The target is holo-[acyl-carrier-protein] synthase.

Target sequence: MIGVDMVEIERIKKLIEKNERFIERNFSEKERILFREKANPLQSISANFAGKEAVSKVFGTGIRGFNLNDISIERDDLGKPIVVLYNGALEQARRQRIQRVELSLSHTSEHAIAFAIAIFETT

Starting antibody Fv, with heavy (H:) and light (L:) chains each numbered sequentially: VH: QVQLVQSGAEVKKPGASVKVSCKASGYDITDDYIHWVRQAPGQGLEWMGEIIPLLGFTNYNEKFNTRVTMTRDTSTSTVYMELSSLRSEDTAVYYCVLSLSSRPSGAFDYWGQGTTVTVSS VL: DIQLTQSPSFLSASVGDRVTITCSASTSVKYVEWYQQKPGKAPKLLIYTTSNLESGVPSRFSGSGSGTEFTLTISSLQPEDFATYYCHQDNSFPATFGQGTKLEIK

Structure prediction before any mutation:
Amino acid sequence: MIGVDMVEIERIKKLIEKNERFIERNFSEKERILFREKANPLQSISANFAGKEAVSKVFGTGIRGFNLNDISIERDDLGKPIVVLYNGALEQARRQRIQRVELSLSHTSEHAIAFAIAIFETT
Amino acid sequence: QVQLVQSGAEVKKPGASVKVSCKASGYDITDDYIHWVRQAPGQGLEWMGEIIPLLGFTNYNEKFNTRVTMTRDTSTSTVYMELSSLRSEDTAVYYCVLSLSSRPSGAFDYWGQGTTVTVSS
Amino acid sequence: DIQLTQSPSFLSASVGDRVTITCSASTSVKYVEWYQQKPGKAPKLLIYTTSNLESGVPSRFSGSGSGTEFTLTISSLQPEDFATYYCHQDNSFPATFGQGTKLEIK
């Protein structure tokens, strides 16, 4: 199962500037810490948002019965994006026998793109 | 002043679909949450889902997730809610609701006038 | 889903009375909102973020609480306050409402 999503960075910028709840509503605490550590977090915020959308598409149902902040796009020690699922998102992955989700992020000055693929449990 | 004006009352047969519109005036709704809430006769309020018009991103209540579709037309400041496979239990007043992004809570700040949908055979 | 249970579901009171409505959440919530609904009309926001009075709402309305227990208080009931009241949360998905409290004249 695969998911892909692309967002315009300028649209994310507009949401952040006008909407005080956008970051808190859609991003986990660990993601918010990551953003605070960057001088210019806009591209990372946009890429992580695209990542959450791509991961939700891997489930085949979109975002149903869980919050976007239950899909946490974190970084390992080498800076590689990793998907960590919590609460309802974790339960959804377990029902579908998804062992993990692999994620790739990229961006330009104008767009962020995410590609997600499910790795299923072996029978 | 923000005003949400909904489309008129609908009478539908079981199995049909209904599409309700909600037009905003006096406010740019593209980056706020727009919600849909329904109320059956004599009953309480039931949240159906939400849309961020700027991104077209939707979140649906699991109860409705296979039957509800929310869309938008940002050029006309209009959002739509379509409910398919109607049953008599879907008879209700349907409200669109603006949740202002500037608040720290998810308050439902402005409500449309409501659209009565009656499902009868 | 977070269940919100209002108490009482029905309340009869006289003009001038002090009225308190309770909203109990099945698990801890950050904030609740309160709405007033009159027959044939859309709900109207009274209180946001648990305790903040919405613009144009009379000061006789107040909200309080935290965790799982929240209250709406009307300090001196007026004729126009007879309506149905709902608590609401949108802190956790999905958004949910209390079942409502119908406040009628005694």

All structures and outcomes here are computed predictions, not measurements, and real binding may differ.

## Variant 1

In H:p.Phe57Tyr/H:p.Ser105Tyr/L:p.Phe93Lys, the original H:Phe57 rests against target Glu53, Ile63 and Leu68, H:Ser105 grazes target Arg21, and L:Phe93 meets target Asn67. The variant scores level with the starting design, which remains the current lead. H:Tyr57 keeps only Ile63 and Leu68, H:Tyr105 stays peripheral, and L:Lys93 hydrogen-bonds to Asn67 through its backbone but brings positive charge near target Arg25. Gains and losses may cancel.

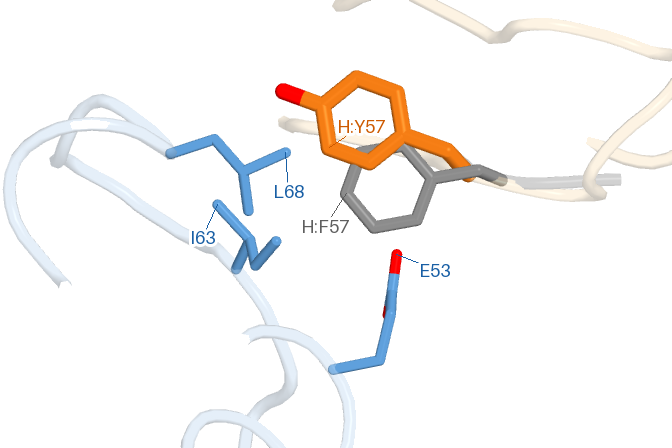
H:p.Phe57Tyr, with the old side chain gray, the new one orange, and target Glu53, Ile63 and Leu68 blue. These views use one predicted model apiece and draw its polar contacts as dashes; the discussion ignores those that don't recur across predictions.

## Variant 2

Next comes H:p.Asp31Leu/H:p.Ser101Ala/L:p.Phe93Ile. H:Asp31 forms a salt bridge with target Lys18, H:Ser101 hydrogen-bonds to that lysine's backbone and touches target Asn19, and L:Phe93 contacts target Asn67. The modelled interface improves, and all three changes are kept. H:Leu31 lies against target Lys14, Leu15 and Lys18, H:Ala101 retains Asn19, and L:Ile93 shifts to target Arg25. Nonpolar contact with the long lysine and arginine stems may outweigh the lost polar bonds, though no single change can be credited.

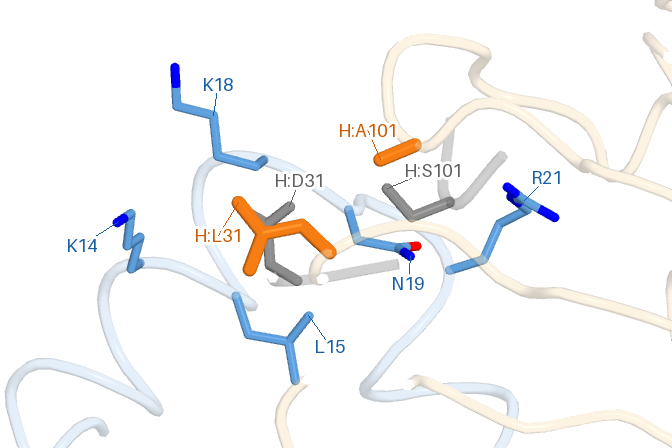
H:p.Asp31Leu/H:p.Ser101Ala with target Lys14, Leu15, Lys18, Asn19 and Arg21.

## Variant 3

H:p.Glu50Gln/H:p.Leu100Phe alters a glutamate paired with target Arg25 and a leucine whose backbone hydrogen-bonds to target Arg21. The calculation disfavors the pair. H:Gln50 makes no lasting contact, H:Phe100 keeps the backbone bond, and H:Tyr33 loses target Arg25 and Asn26. Either the missing charge or the bulkier ring could be responsible.

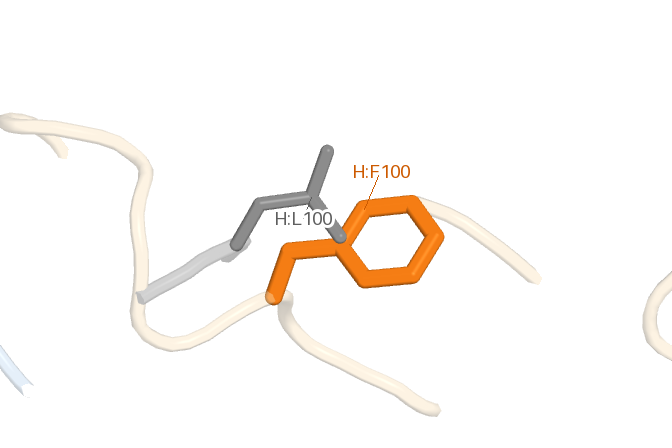
H:p.Leu100Phe, with no target residue near enough to draw.

## Variant 4

H:p.Ser105Glu replaces a serine whose backbone hydrogen-bonds to target Arg21 in the current lead. Predicted binding is essentially unchanged, so serine stays. Glutamate makes the same bond without adding a salt bridge, suggesting that its charge goes unused.

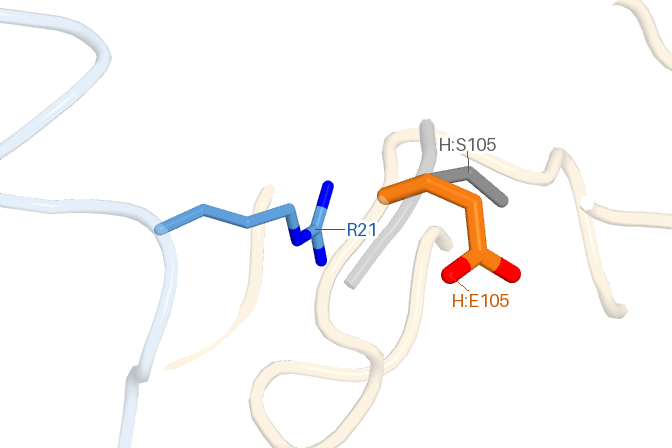
H:p.Ser105Glu beside target Arg21, with the old binder overlaid on the new pose.

## Variant 5

H:p.Ser99Asp changes a CDR-H3 serine that hydrogen-bonds to target Arg21. It is predicted to strengthen binding and joins the current lead. H:Asp99 forms a salt bridge with Arg21, H:Tyr33 settles against that arginine while losing target Asn26, and H:Ala101 gains a backbone bond to target Glu20. A well-placed carboxylate probably suits the arginine better than a neutral hydroxyl does.

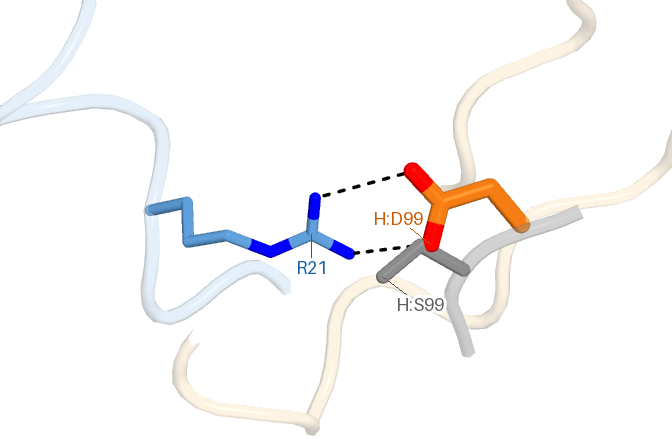
H:p.Ser99Asp with target Arg21.

## Variant 6

Before H:p.Tyr27Asn/H:p.Asn59Asp, H:Tyr27 hydrogen-bonds to target Lys18, while H:Asn59 skims target Arg25, Asn26, Ile63, Asn67 and Leu68. This variant scores far below the current lead. The complex cannot be modelled reliably, so no new contacts explain the drop, and neither change can be singled out.

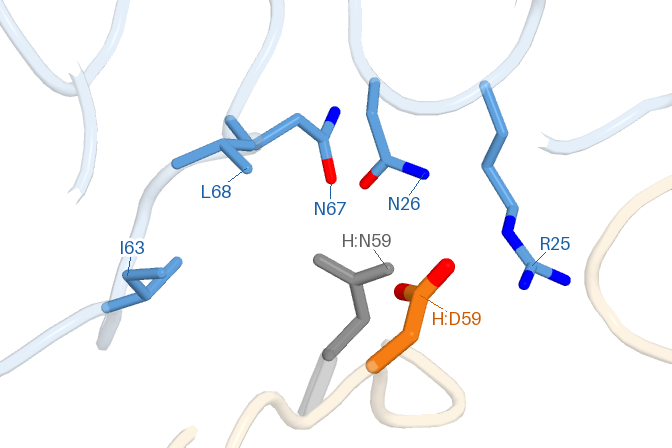
H:p.Asn59Asp among target Arg25, Asn26, Ile63, Asn67 and Leu68.

## Variant 7

L:p.Ile93Lys replaces a CDR-L3 isoleucine lying against target Arg25 and Asn67. The modelled interface deteriorates. Lysine keeps Asn67 and adds a backbone bond to it, but leaves Arg25. Repulsion between like charges is a plausible cause; the neutral result in variant 1 involved other changes and a phenylalanine with no Arg25 packing to lose.

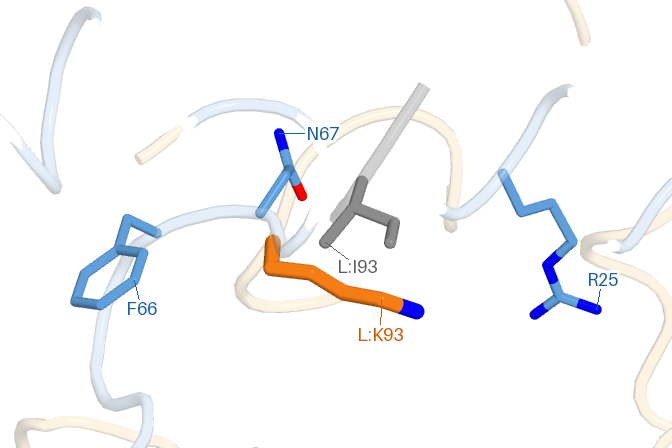
L:p.Ile93Lys with target Arg25, Phe66 and Asn67.

## Variant 8

H:p.Ser105Tyr/L:p.Asp90Asn changes a serine at the edge of target Arg21 and an aspartate salt-bridged to target Arg21 and Arg25. The calculation shows no clear preference, and neither is kept. H:Tyr105 remains marginal, while L:Asn90 hydrogen-bonds to Arg25, perhaps offsetting the lost bridges.

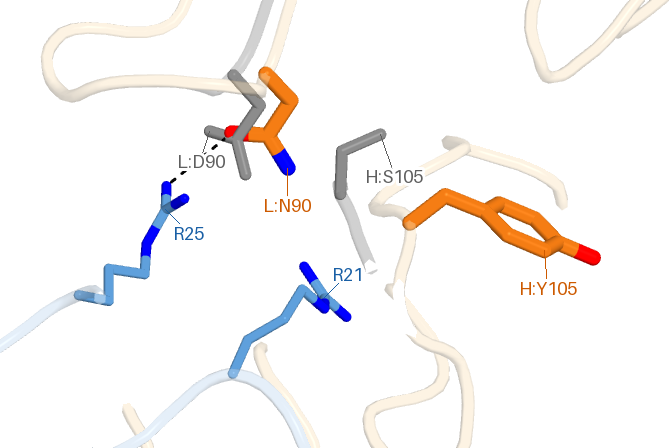
H:p.Ser105Tyr/L:p.Asp90Asn with target Arg21 and Arg25.

## Variant 9

H:p.Phe57Leu exchanges a CDR-H2 ring that now contacts target Asn26, Phe49, Ile63 and Leu68. The variant scores above the current lead and replaces it. H:Leu57 nestles against target Phe22, Phe49 and Leu68. Its smaller, branched side chain probably fits this hydrophobic patch better than the rings of phenylalanine or tyrosine.

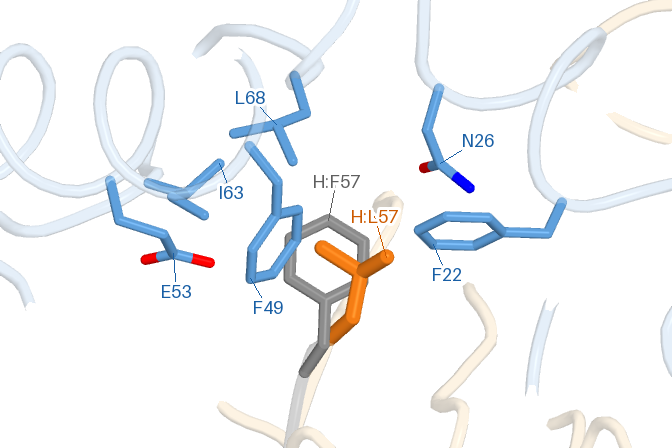
H:p.Phe57Leu among target Phe22, Asn26, Phe49, Glu53, Ile63 and Leu68.

## Variant 10

H:p.Tyr33Asn replaces a CDR-H1 tyrosine that hydrogen-bonds to target Asn19 and lies across it and target Arg21 and Arg25. The change is predicted to weaken binding. Asparagine preserves the hydrogen bond but none of the packing, implying that the ring's broad surface is what matters.

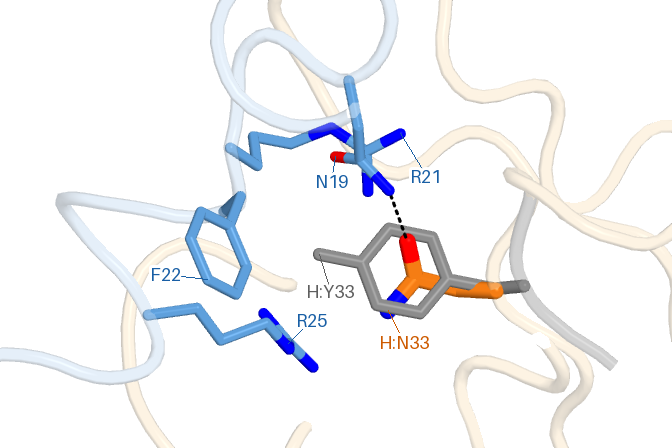
H:p.Tyr33Asn with target Asn19, Arg21, Phe22 and Arg25.

## Variant 11

H:p.Glu50Gln, now alone, neutralizes the glutamate salt-bridged to target Arg25. The variant scores about the same, and the current lead stands. Glutamine has no stable target contact, and H:Tyr33 and L:Ile93 also slip off Arg25. The bridge appears dispensable, which casts suspicion on H:Phe100 in variant 3, although the background differs.

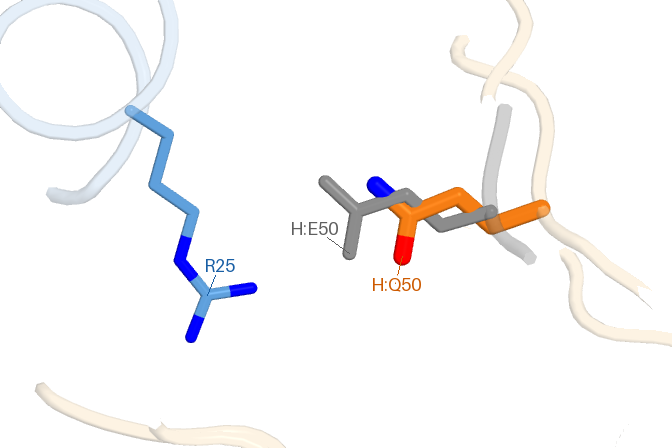
H:p.Glu50Gln beside target Arg25.

## Variant 12

L:p.Asp90Glu lengthens the acid that bridges target Arg21 and Arg25. The modelled interface holds steady, and aspartate stays. Glutamate keeps both salt bridges and the backbone bond to Arg25, presumably because the flexible arginines accommodate its extra length.

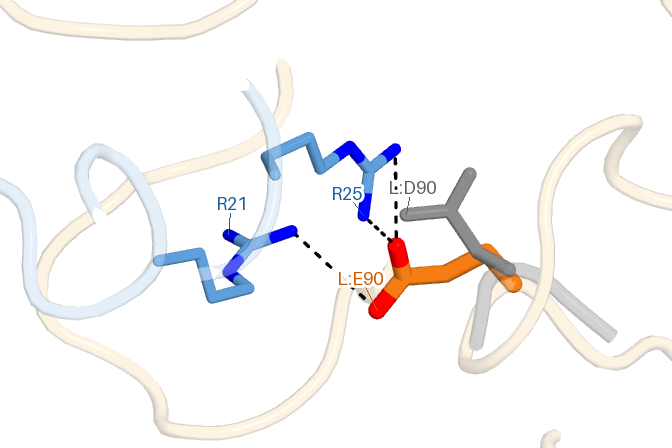
L:p.Asp90Glu with target Arg21 and Arg25.

## Variant 13

L:p.Asp90Tyr puts a ring in place of the same partner of target Arg21 and Arg25. Predicted binding hardly moves, and the change is not kept. Tyrosine gives up both bridges and leans on Arg25. Together with the asparagine result, this suggests that charge is optional here.

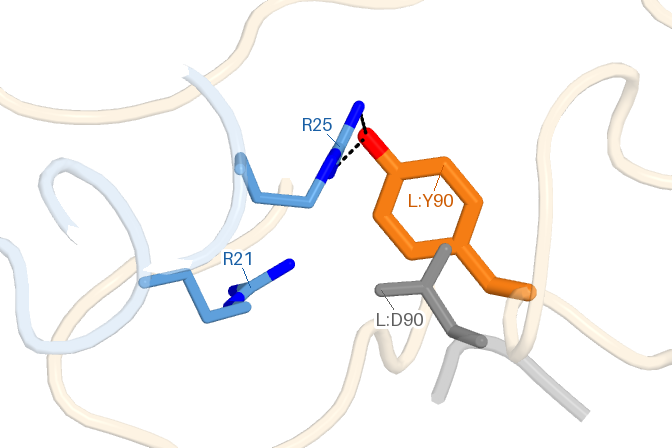
L:p.Asp90Tyr with target Arg21 and Arg25.

## Variant 14

H:p.Ser105Val changes the serine that only brushes target Arg21. It is neither favored nor disfavored, so serine remains. Valine is just as peripheral, which probably explains why acidic, aromatic and aliphatic residues are all tolerated here.

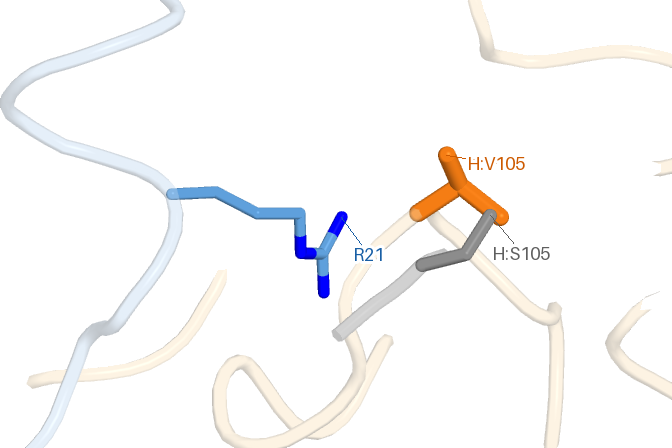
H:p.Ser105Val beside target Arg21.

## Variant 15

In H:p.Ser102Asn/L:p.Ile93Met, the original serine lightly touches target Lys18 and Glu20, and the isoleucine rests on target Arg25. The pair is favored by the calculation and carried forward. Both new residues keep their predecessors' partners, while H:Tyr33 loses its hydrogen bond to target Asn19. These contacts do not explain the gain or show which change supplies it.

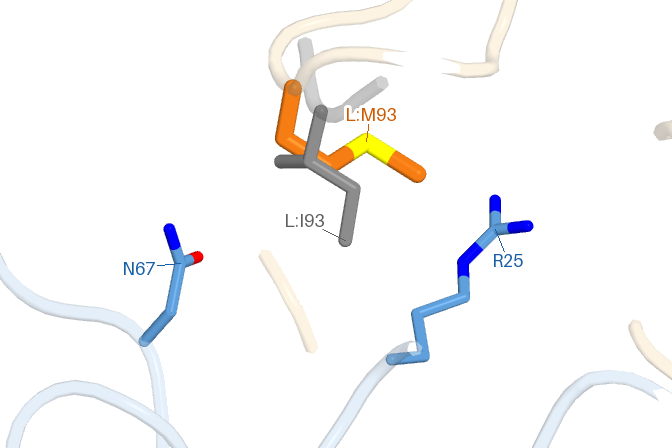
L:p.Ile93Met with target Arg25 and Asn67.

## Variant 16

H:p.His35Glu/H:p.Arg103Asp replaces a histidine without stable target contact and an arginine whose backbone hydrogen-bonds to target Arg21. The variant scores below the current lead. H:Glu35 and H:Asp99 gain salt bridges to target Arg25, but H:Asp103 merely grazes Arg21, H:Ala101 loses its bond to target Glu20, and L:Lys30 parts from target Glu24. The added negative charge may displace CDR-H3, though the two effects cannot be separated.

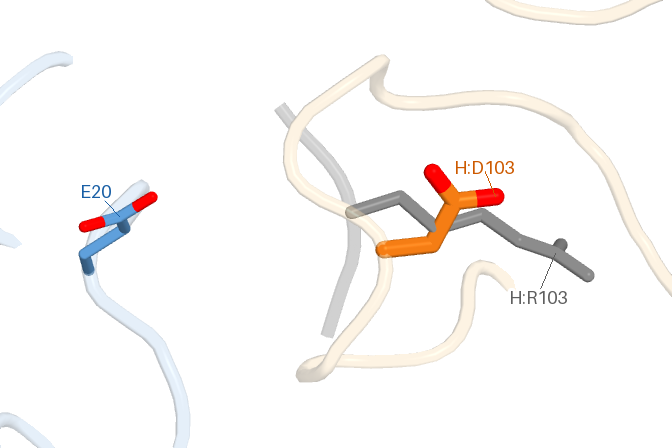
H:p.Arg103Asp beside target Glu20.

## Final design

Variant 15 is the best overall and scores far above the start, with a confidently predicted interface. It carries H:p.Asp31Leu/H:p.Phe57Leu/H:p.Ser99Asp/H:p.Ser101Ala/H:p.Ser102Asn/L:p.Phe93Met.

Final sequence: VH: QVQLVQSGAEVKKPGASVKVSCKASGYDITLDYIHWVRQAPGQGLEWMGEIIPLLGLTNYNEKFNTRVTMTRDTSTSTVYMELSSLRSEDTAVYYCVLDLANRPSGAFDYWGQGTTVTVSS VL: DIQLTQSPSFLSASVGDRVTITCSASTSVKYVEWYQQKPGKAPKLLIYTTSNLESGVPSRFSGSGSGTEFTLTISSLQPEDFATYYCHQDNSMPATFGQGTKLEIK

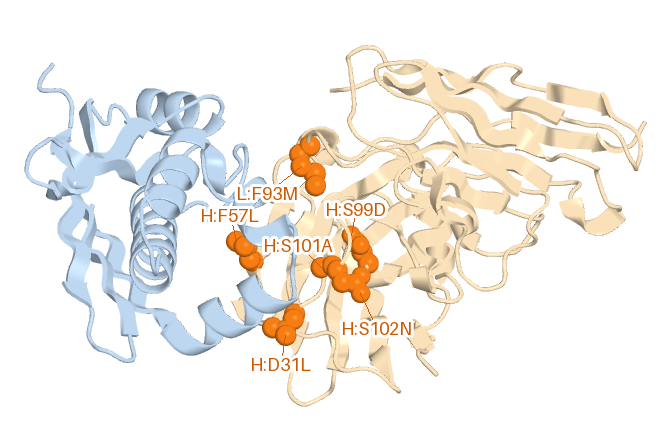
The final complex, with the target pale blue, the binder pale orange and the changed side chains as orange spheres.

## What the target wants

The predictions favor aliphatic side chains on the target's nonpolar surface. H:Leu57 meets target Phe49 and Leu68, beside the unchanged H:Leu55 on target Ile12, Leu15, Phe22 and Phe49. H:Leu31 covers target Lys14, Leu15 and Lys18, although its benefit, like those of H:Ala101 and H:Asn102, is never isolated.

Around target Arg21 and Arg25, the calculation favors an acid at H:99 and a broad ring at H:33, both supported by single changes. Arg25 also appears to suit a nonpolar neighbor such as isoleucine or methionine at L:93. Salt bridges are not equally valuable: those from H:Glu50 and L:Asp90 can each go with little predicted effect, and the peripheral H:105 accepts varied chemistry.

The predictions argue against shrinking H:Tyr33 to asparagine or placing lysine at L:93. They also disfavor the pairs H:p.Glu50Gln/H:p.Leu100Phe, H:p.His35Glu/H:p.Arg103Asp and, most strongly, H:p.Tyr27Asn/H:p.Asn59Asp. Even on this arginine-rich surface, where an acid sits seems to matter more than how much negative charge the binder carries.